Student: What chemical problem does this site on RelE, an addiction module toxin from the Microgenomates group, pose for an antibody Fv?

The target is: MYKLIFYRTSRGEEPVSKYLKTLDIKVRVKFYKLLTLLENLGPSLKRPYADLLKNKIYELRIKHGSNQYRTLYFFFERDYIVITHGFTKKTSRVLEAEIKRAEVYREDFQKQIIKGEKYGSKKI

The starting design is: VH: EVQLVESGGGLVQPGGSLRLSCAASGYIFSRSLINWVRQAPGKGLEWVGWINIGNGKTTYAADFKRRFTFSLDTSKSTAYLQMNSLRAEDTAVYYCAKSTAFDDYPISLFPVWGQGTLVTVSS VL: DIQLTQSPSSLSASVGDRVTITCSASQDIDDDLNWYQQKPGKAPKVLIYFADNLQSGVPSRFSGSGSGTDFTLTISSLQPEDFATYYCQQFGTEPTTFGQGTKVEIK

Here is the predicted structure of the unmutated complex.
């Protein structure tokens, strides 16, 4: 199993959590199940659920009605998966800006780790 | 890699109390739930409830919410099940099992279980 | 609470047989159903999750199907290590519940 992390900004906000709360409950639950699949399968999770985009940024994919929903993620070290944020795909061209946003979040996450910020270090 | 180990089972008289422990080793995601599931001898599986290790929120199955209480000791990586007013029908093997919740919405898939601890309630 | 009814409650089969176990839910649970295997003295082990996803490390002779109220676990060619009790579990509605179990015995 992989260690799933939701990226946090310097203010402690989780962009992916904020995004998921804007979604209809049926789409939210689909993402929760897909996140569980990702935790279990990691890089073995393939199309139609996940895909590699660019610069080692990956996407989780939900289609519901006429909308396409995405959350972006990257691998960190051997067995961590870091979910950066999500967005609703309106057109195909929006994707490049979202990949760049995920890269900015990845850089910030890496800086946080160097400064000793702890993710998932809480034990029961 | 993640391991769960239950302890604290044993023989107890009706009306008595007992505290079970679920010690975790390895990495635990902050949105993990520790579930308790019991199995009476020769019977099926029965969900007791869960505790969210990240925020301490608890949910209990209706039959247990008055007598059973979950708690955490994060310094020991241990979840607890406090059982009070025990009855003969509480005799079972008690397992802890890990699942995940997102915004407190549980996805009750249990890929990791402890080996169980036997509780016997008998005069 | 959602009741899960497994059929049969027990069965006897020979090595190499195709085994089919059903699980019926008292209401629609989409694909929110898991299958577990339990051997005597051991904790349950997940085989199938979300109705038809094979857990890592589980042999491909195991498969799951169904959605809504009717679900099936299939063992395409029974092996000696498959003699166990099998449980379905739903999580479409709180509280999560288990079927009563199906014991698979050697004939």
């Amino acid at each position: 199993m992989y260690k799933l992390i939701f990226y946090r900004t310097s203010r402690g906000e989780e962009p992916v959590s904020k995004y998921l709360k804007t979604l209809d409950i049926k789409v939210r639950v689909k993402f929760y199940k897909l996140l569980t699949l990702l935790e279990n399968l990691g890089p073995s999770l393939k199309r139609p659920y996940a895909d590699l985009l660019k610069n080692k940024i990956y996407e989780l994919r939900i289609k519901h009605g006429s909308n396409q929903y995405r959350t972006l993620y990257f691998f960190f070290e051997r067995d961590y998966i870091v979910i950066t944020h999500g967005f609703t795909k309106k057109t195909s061209r929006v994707l490049e800006a979202e990949i760049k946003r995920a890269e900015v979040y990845r850089e910030d996450f890496q800086k946080q780790i160097i400064k000793g910020e702890k993710y998932g270090s809480k034990k029961i | 890699e993640v391991q769960l180990v239950e302890s604290g089972g044993g023989l107890v008289q009706p009306g008595g109390s007992l505290r079970l422990s679920c010690a975790a080793s390895g990495y635990i995601f902050s949105r993990s739930l520790i579930n308790w599931v019991r199995q009476a001898p020769g019977k099926g599986l029965e969900w007791v409830g869960w505790i969210n290790i990240g925020n301490g929120k608890t949910t209990y199955a209706a039959d247990f919410k008055r007598r059973f209480t979950f708690s955490l000791d994060t310094s020991k990586s241990t979840a607890y099940l406090q059982m009070n007013s025990l009855r003969a029908e509480d005799t079972a093997v008690y397992y802890c099992a890990k699942s995940t919740a997102f915004d407190d919405y549980p996805i009750s898939l249990f890929p990791v279980w402890g080996q169980g601890t036997l509780v016997t309630v008998s005069s | 609470d959602i009741q899960l009814t497994q059929s049969p409650s027990s069965l006897s089969a020979s090595v190499g047989d195709r085994v089919t176990i059903t699980c019926s839910a008292s209401q629609d649970i989409d694909d929110d159903l898991n299958w577990y295997q339990q051997k005597p003295g051991k904790a349950p082990k997940v085989l199938i999750y979300f109705a038809d996803n094979l857990q890592s490390g589980v042999p491909s002779r195991f498969s799951g199907s169904g959605s809504g109220t009717d679900f099936t676990l299939t063992i395409s060619s029974l092996q000696p290590e498959d003699f166990a009790t099998y449980y379905c579990q739903q999580f479409g509605t709180e509280p999560t519940t288990f079927g009563q179990g199906t014991k698979v015995e050697i004939k």

Tutor: The site mixes hydrophobic and charged side chains across a helix and a neighboring strand, so a binder has to cover greasy surface while accommodating charges. All structures and binding outcomes here are computed, not measured. HC and LC mark the binder's heavy and light chains, each numbered sequentially.

Student: Is predicted binding diminished in the HC I28->D + HC F29->L + HC Y105->R + HC L109->W variant?

Tutor: Yes, greatly. HC L29 loses the phenylalanine's contact with target L4, while HC R105 puts a charge where a ring lay against target V29 and Y32, also reaching I25. HC D28 and W109 gain packing, but the pose shifts, parting HC T100 from target E39 and HC F102 from target F6. No single mutation can be blamed, and the start remains the working design.

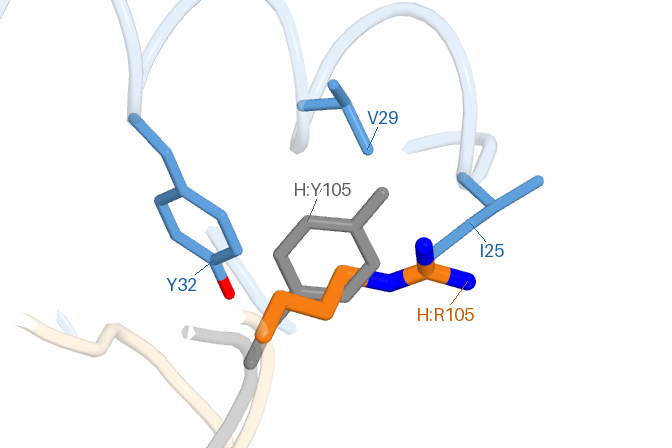
HC Y105->R beside target I25, V29 and Y32, with the old side chain gray, the new one orange and the target blue. Each close-up shows one of several predicted models, with close polar atoms joined by dashes; the text goes by what most predictions agree on, which may be fewer bonds.

Student: In the model, does HC F29->Y + HC Y105->F + LC D32->G + LC Y49->R tighten or loosen the complex?

Tutor: It loosens the modelled complex. LC G32 gives up a salt bridge to target K33, and HC Y29 only grazes target L4. HC F105 and LC R49 keep their predecessors' contacts, so those two losses are plausible causes, though neither is isolated.

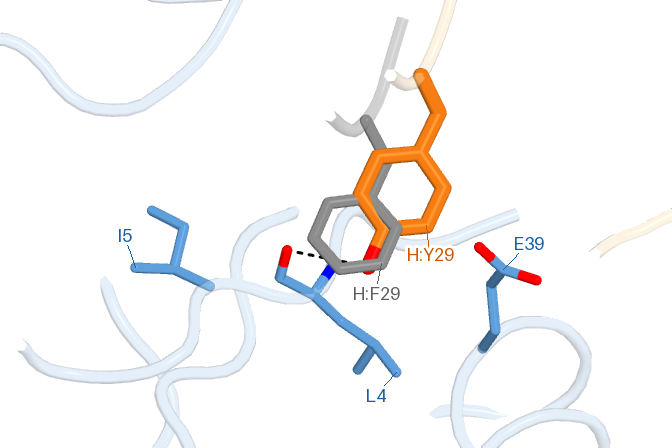
HC F29->Y with target L4, I5 and E39.

Student: Does HC Y27->D + HC I28->V + HC Y105->D + HC P111->R undermine what the working design does well?

Tutor: Yes, predicted binding falls sharply. HC D27 and D105 form salt bridges with target K3 and R28, but the tyrosines' packing against target Y80, G120 and V29 disappears. The binder also shifts, separating HC T100 from target E39 and HC I107 from target T36. New charge pairs apparently cannot make up for all this.

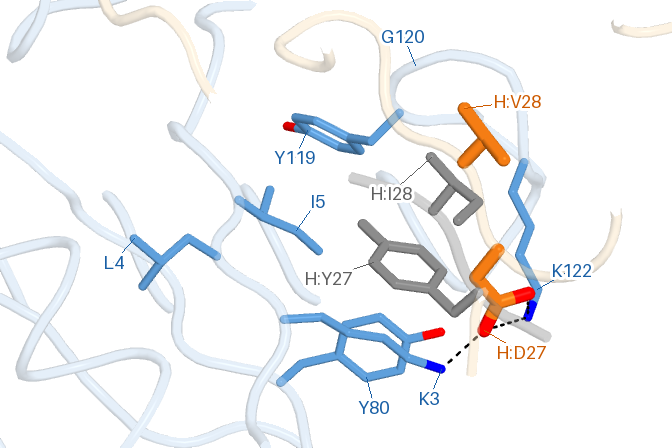
HC Y27->D + HC I28->V with target K3, Y80, G120 and their neighbors.

Student: Which direction does binding move with HC F29->L + HC R31->N + HC K98->Y + LC F50->L?

Tutor: Nowhere; the prediction stays about flat. The salt bridges from HC R31 and K98 to target E14 and E39 vanish, and HC L29 only brushes target L4. HC Y98 meets target M1 in a shifted pose, which may compensate. The mutations are not kept.

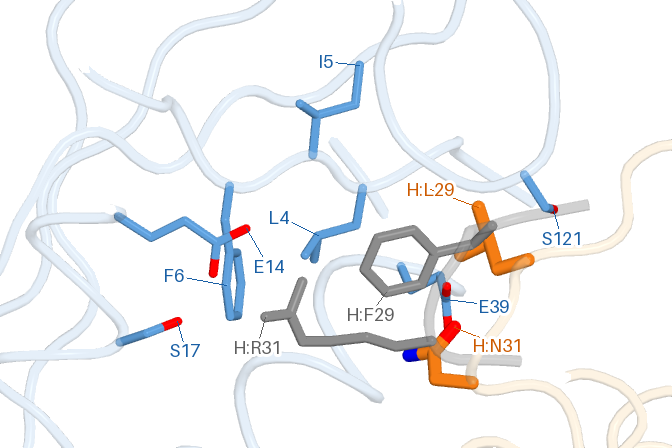
HC F29->L + HC R31->N with target L4, F6, E14 and E39.

Student: Should I expect HC I28->P to boost binding?

Tutor: No, expect little change. The isoleucine hardly reaches target G120, so there seems little to lose when proline makes no lasting contact.

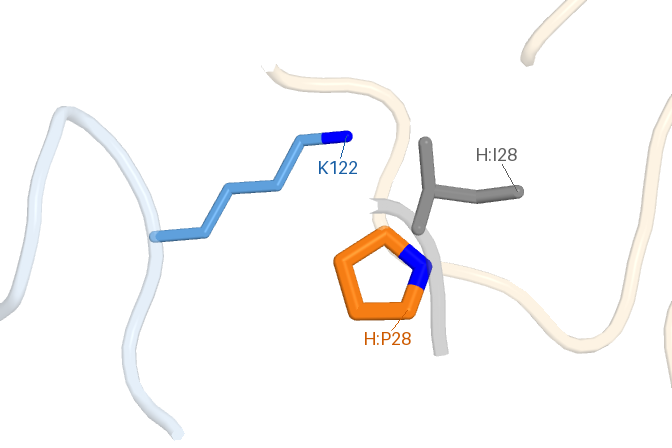
HC I28->P near target K122.

Student: Is binding diminished in the HC Y27->K variant?

Tutor: No, it is predicted to be undiminished. The ring's packing against target K3, Y80 and G120 gives way to a positive charge near target K3, which ought to be unfavorable. HC I28 picks up target I124, but the contacts don't clearly explain the tolerance.

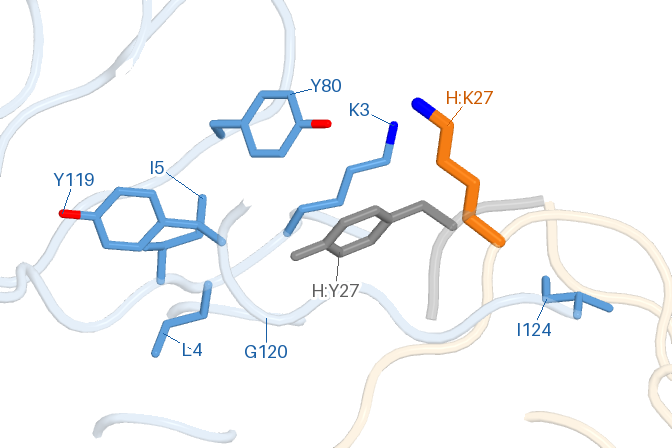
HC Y27->K with target K3, Y80, G120 and I124.

Student: Does HC F102->L tighten or loosen the modelled complex?

Tutor: It is predicted to loosen it. In CDR-H3, the phenylalanine spans target F6 on the strand and Y32 and L35 on the helix. Leucine keeps the helix contacts but misses target F6. This suggests that being hydrophobic is not enough here: the side chain also needs reach.

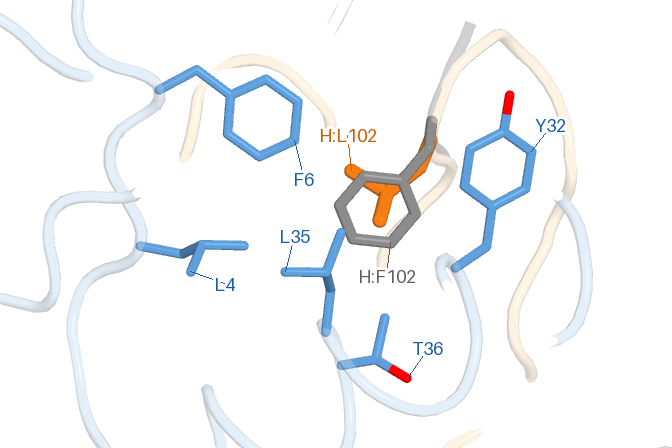
HC F102->L among target L4, F6, Y32, L35 and T36.

Student: Does HC P111->N undermine the working design?

Tutor: No, it keeps pace in the predictions. Asparagine rests against target M1 as proline does. The hydrogen bond from HC T100 to target E39 goes, so its loss alone probably doesn't explain the earlier large declines.

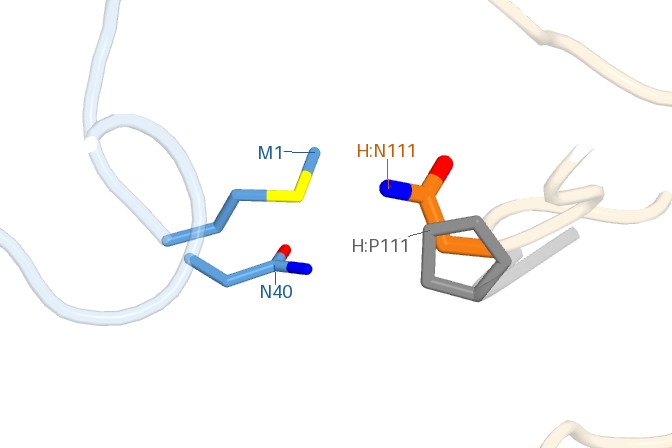
HC P111->N beside target M1 and N40.

Student: Which way does binding move with HC I34->W?

Tutor: Computed binding stays level. Neither side chain at this CDR-H1 position holds a target contact. Elsewhere, gains such as LC Y49 meeting target L41 come with LC F50 leaving target T36. The start is still the working design.

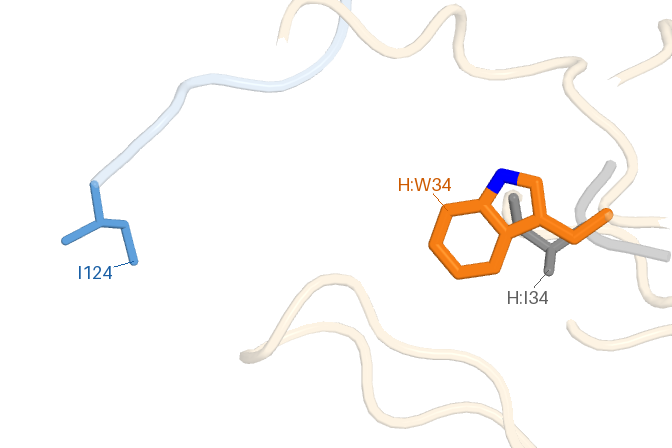
HC I34->W with target I124.

Student: Should I expect HC F102->W to boost binding?

Tutor: Yes, a boost is predicted. Tryptophan retains target F6, Y32 and L35, extends to L4, and hydrogen bonds with target T36 and the backbone of Y32. Its larger ring system, with an NH that phenylalanine lacks, seems to suit a hydrophobic patch with a polar edge. That fits the order of leucine, then phenylalanine, then tryptophan. Elsewhere, HC R31 pairs with target E39 and HC S77 engages target I124. This becomes the working design.

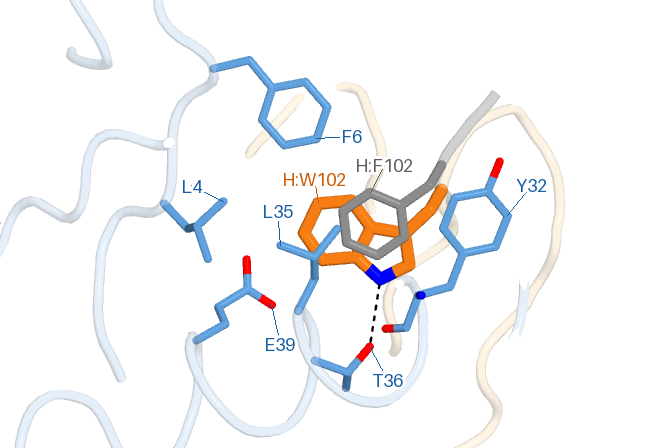
HC F102->W among target L4, F6, Y32, L35 and T36.

Student: Is binding diminished in the HC D104->G + LC Y49->A + LC N53->T + LC T93->S variant?

Tutor: No; predicted binding is enhanced, and all four mutations join the working design. The contacts don't readily say why. In the framework, LC A49 surrenders most of the tyrosine's contact with target L37, N40 and L41. LC T53 keeps target L37, and the other two positions have no stable contact before or after. LC D31 regains its starting salt bridge to target K33, which may help, but no one mutation can take the credit.

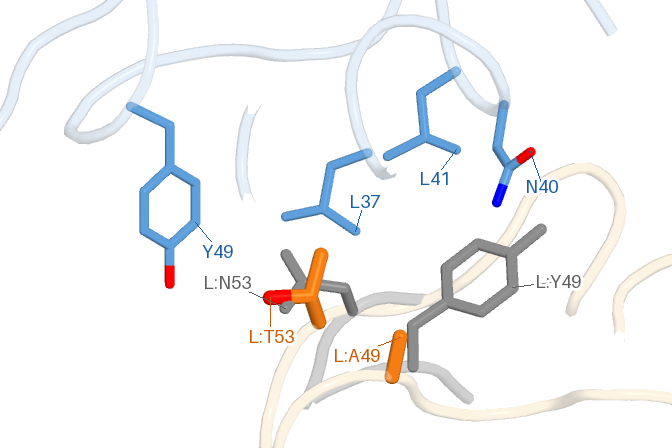
LC N53->T + LC Y49->A with target L37, N40, L41 and the target's own Y49.

Student: In the model, does LC F50->Y tighten or loosen the complex?

Tutor: Neither; modelled binding is about the same. Both rings lie against target K33 and L37. The hydroxyl adds a hydrogen bond to the backbone of target K33, perhaps only replacing one it would make with water.

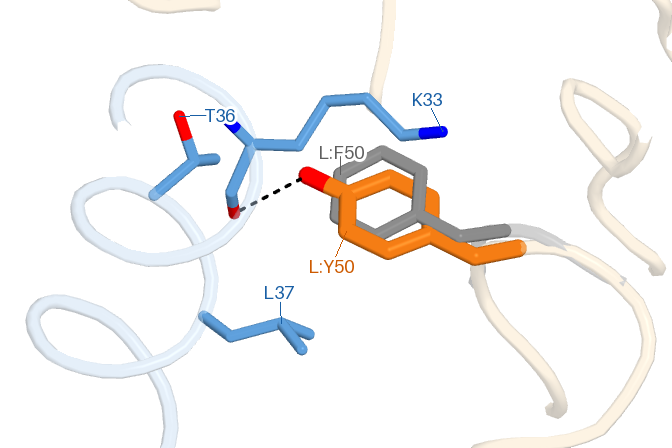
LC F50->Y beside target K33, T36 and L37.

Student: Does HC G26->D + HC I28->V + LC F50->T + LC S56->L undermine the working design?

Tutor: No, it is predicted to keep pace. The small LC T50 only skims target K33 and L37, while the other mutated positions make marginal contact at most. LC F91 now meets target K33 and HC E1 hydrogen bonds to the backbone of target M1, possibly offsetting the missing ring.

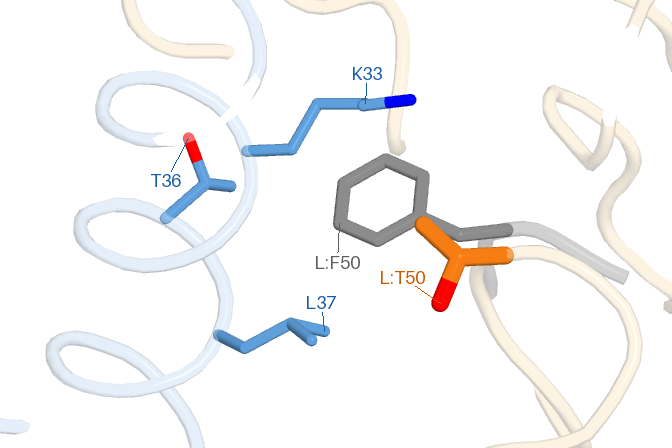
LC F50->T beside target K33, T36 and L37.

Student: Which direction does binding move with HC G26->N?

Tutor: Nowhere much, by the prediction. Glycine just grazes target K123 and asparagine finds no steady partner, so this position appears peripheral.

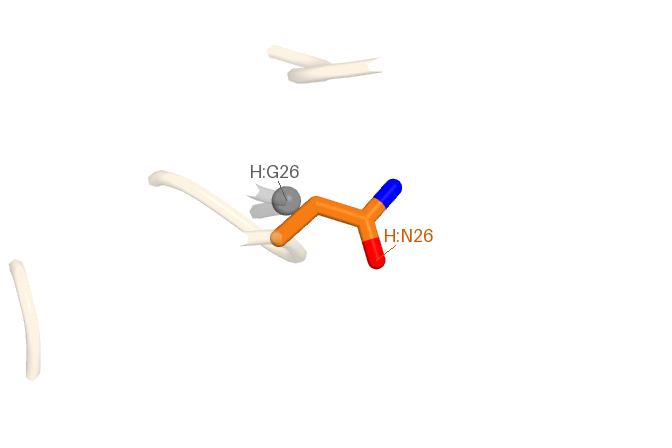
HC G26->N, with no target residue near enough to draw.

Student: Should I expect HC I28->D to boost binding?

Tutor: No, expect no real change. Where isoleucine brushes target S121 and K122, aspartate hydrogen bonds to the backbone of the first and lies against the second. The pose shifts, bringing HC Y27 and K98 to target E39 but pulling HC F29 off target K3 and L4. The gains and losses may cancel.

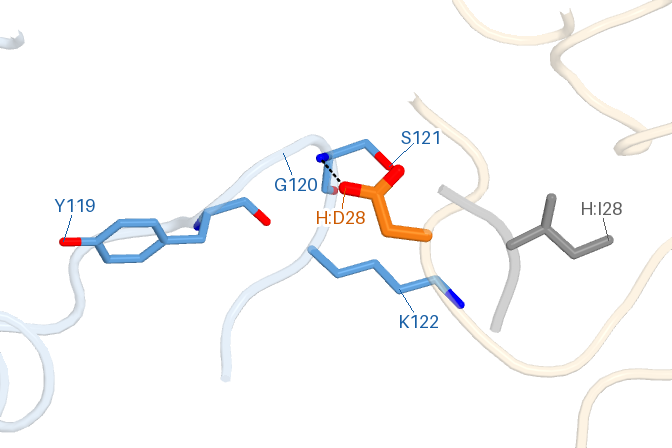
HC I28->D with target Y119, G120, S121 and K122.

Student: Is binding diminished in the LC S56->N variant?

Tutor: No, predicted binding is undiminished, though no better. Serine scarcely reaches target N40 and L41, whereas asparagine hydrogen bonds to both backbones and to target S44. However, LC D31 loses its salt bridge to target K33, which may erase the benefit.

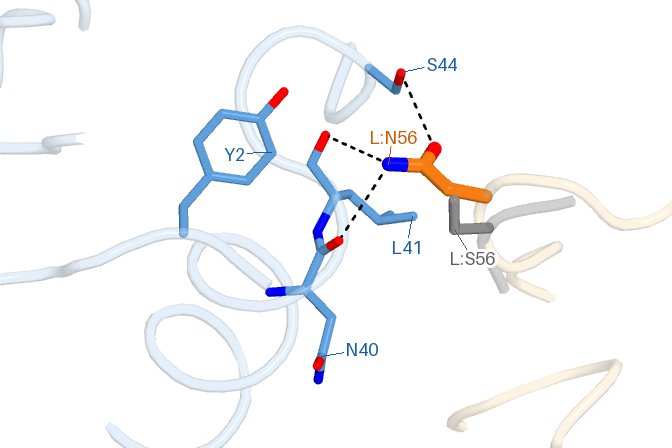
LC S56->N with target Y2, N40, L41 and S44.

Student: Which design is best overall?

Tutor: The working design carrying HC F102->W + HC D104->G + LC Y49->A + LC N53->T + LC T93->S. It is predicted to bind far better than the start, and its interface is modelled with confidence.

Its sequence is: VH: EVQLVESGGGLVQPGGSLRLSCAASGYIFSRSLINWVRQAPGKGLEWVGWINIGNGKTTYAADFKRRFTFSLDTSKSTAYLQMNSLRAEDTAVYYCAKSTAWDGYPISLFPVWGQGTLVTVSS VL: DIQLTQSPSSLSASVGDRVTITCSASQDIDDDLNWYQQKPGKAPKVLIAFADTLQSGVPSRFSGSGSGTDFTLTISSLQPEDFATYYCQQFGSEPTTFGQGTKVEIK

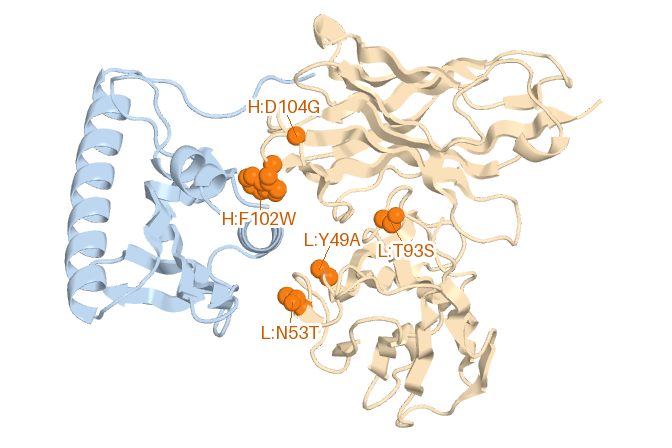
The whole final complex, with the target pale blue, the binder pale orange and side chains that differ from the start as orange spheres.

Student: So what does this target want from a binder?

Tutor: Most clearly, the predictions favor a large aromatic at HC 102, with tryptophan bridging target L4 and F6 to Y32 and L35 while offering a hydrogen bond donor. Beside it, HC Y105 and I107 cover target V29, Y32 and T36. HC F29 lies along the strand, acidic LC D31 and D32 pair with target K33, and HC R31 and T100 give target E39 polar partners. LC F50 and T53 cover target L37, though the ring at LC 50 appears replaceable.

The predictions argue against shrinking HC 102 to leucine. Less certainly, since these mutations come in groups, they disfavor a charge at HC 105 and removal of the acid at LC 32. Extra hydrogen bonds from HC 28, LC 50 or LC 56 bring no predicted gain, so judge a new contact together with whatever it displaces.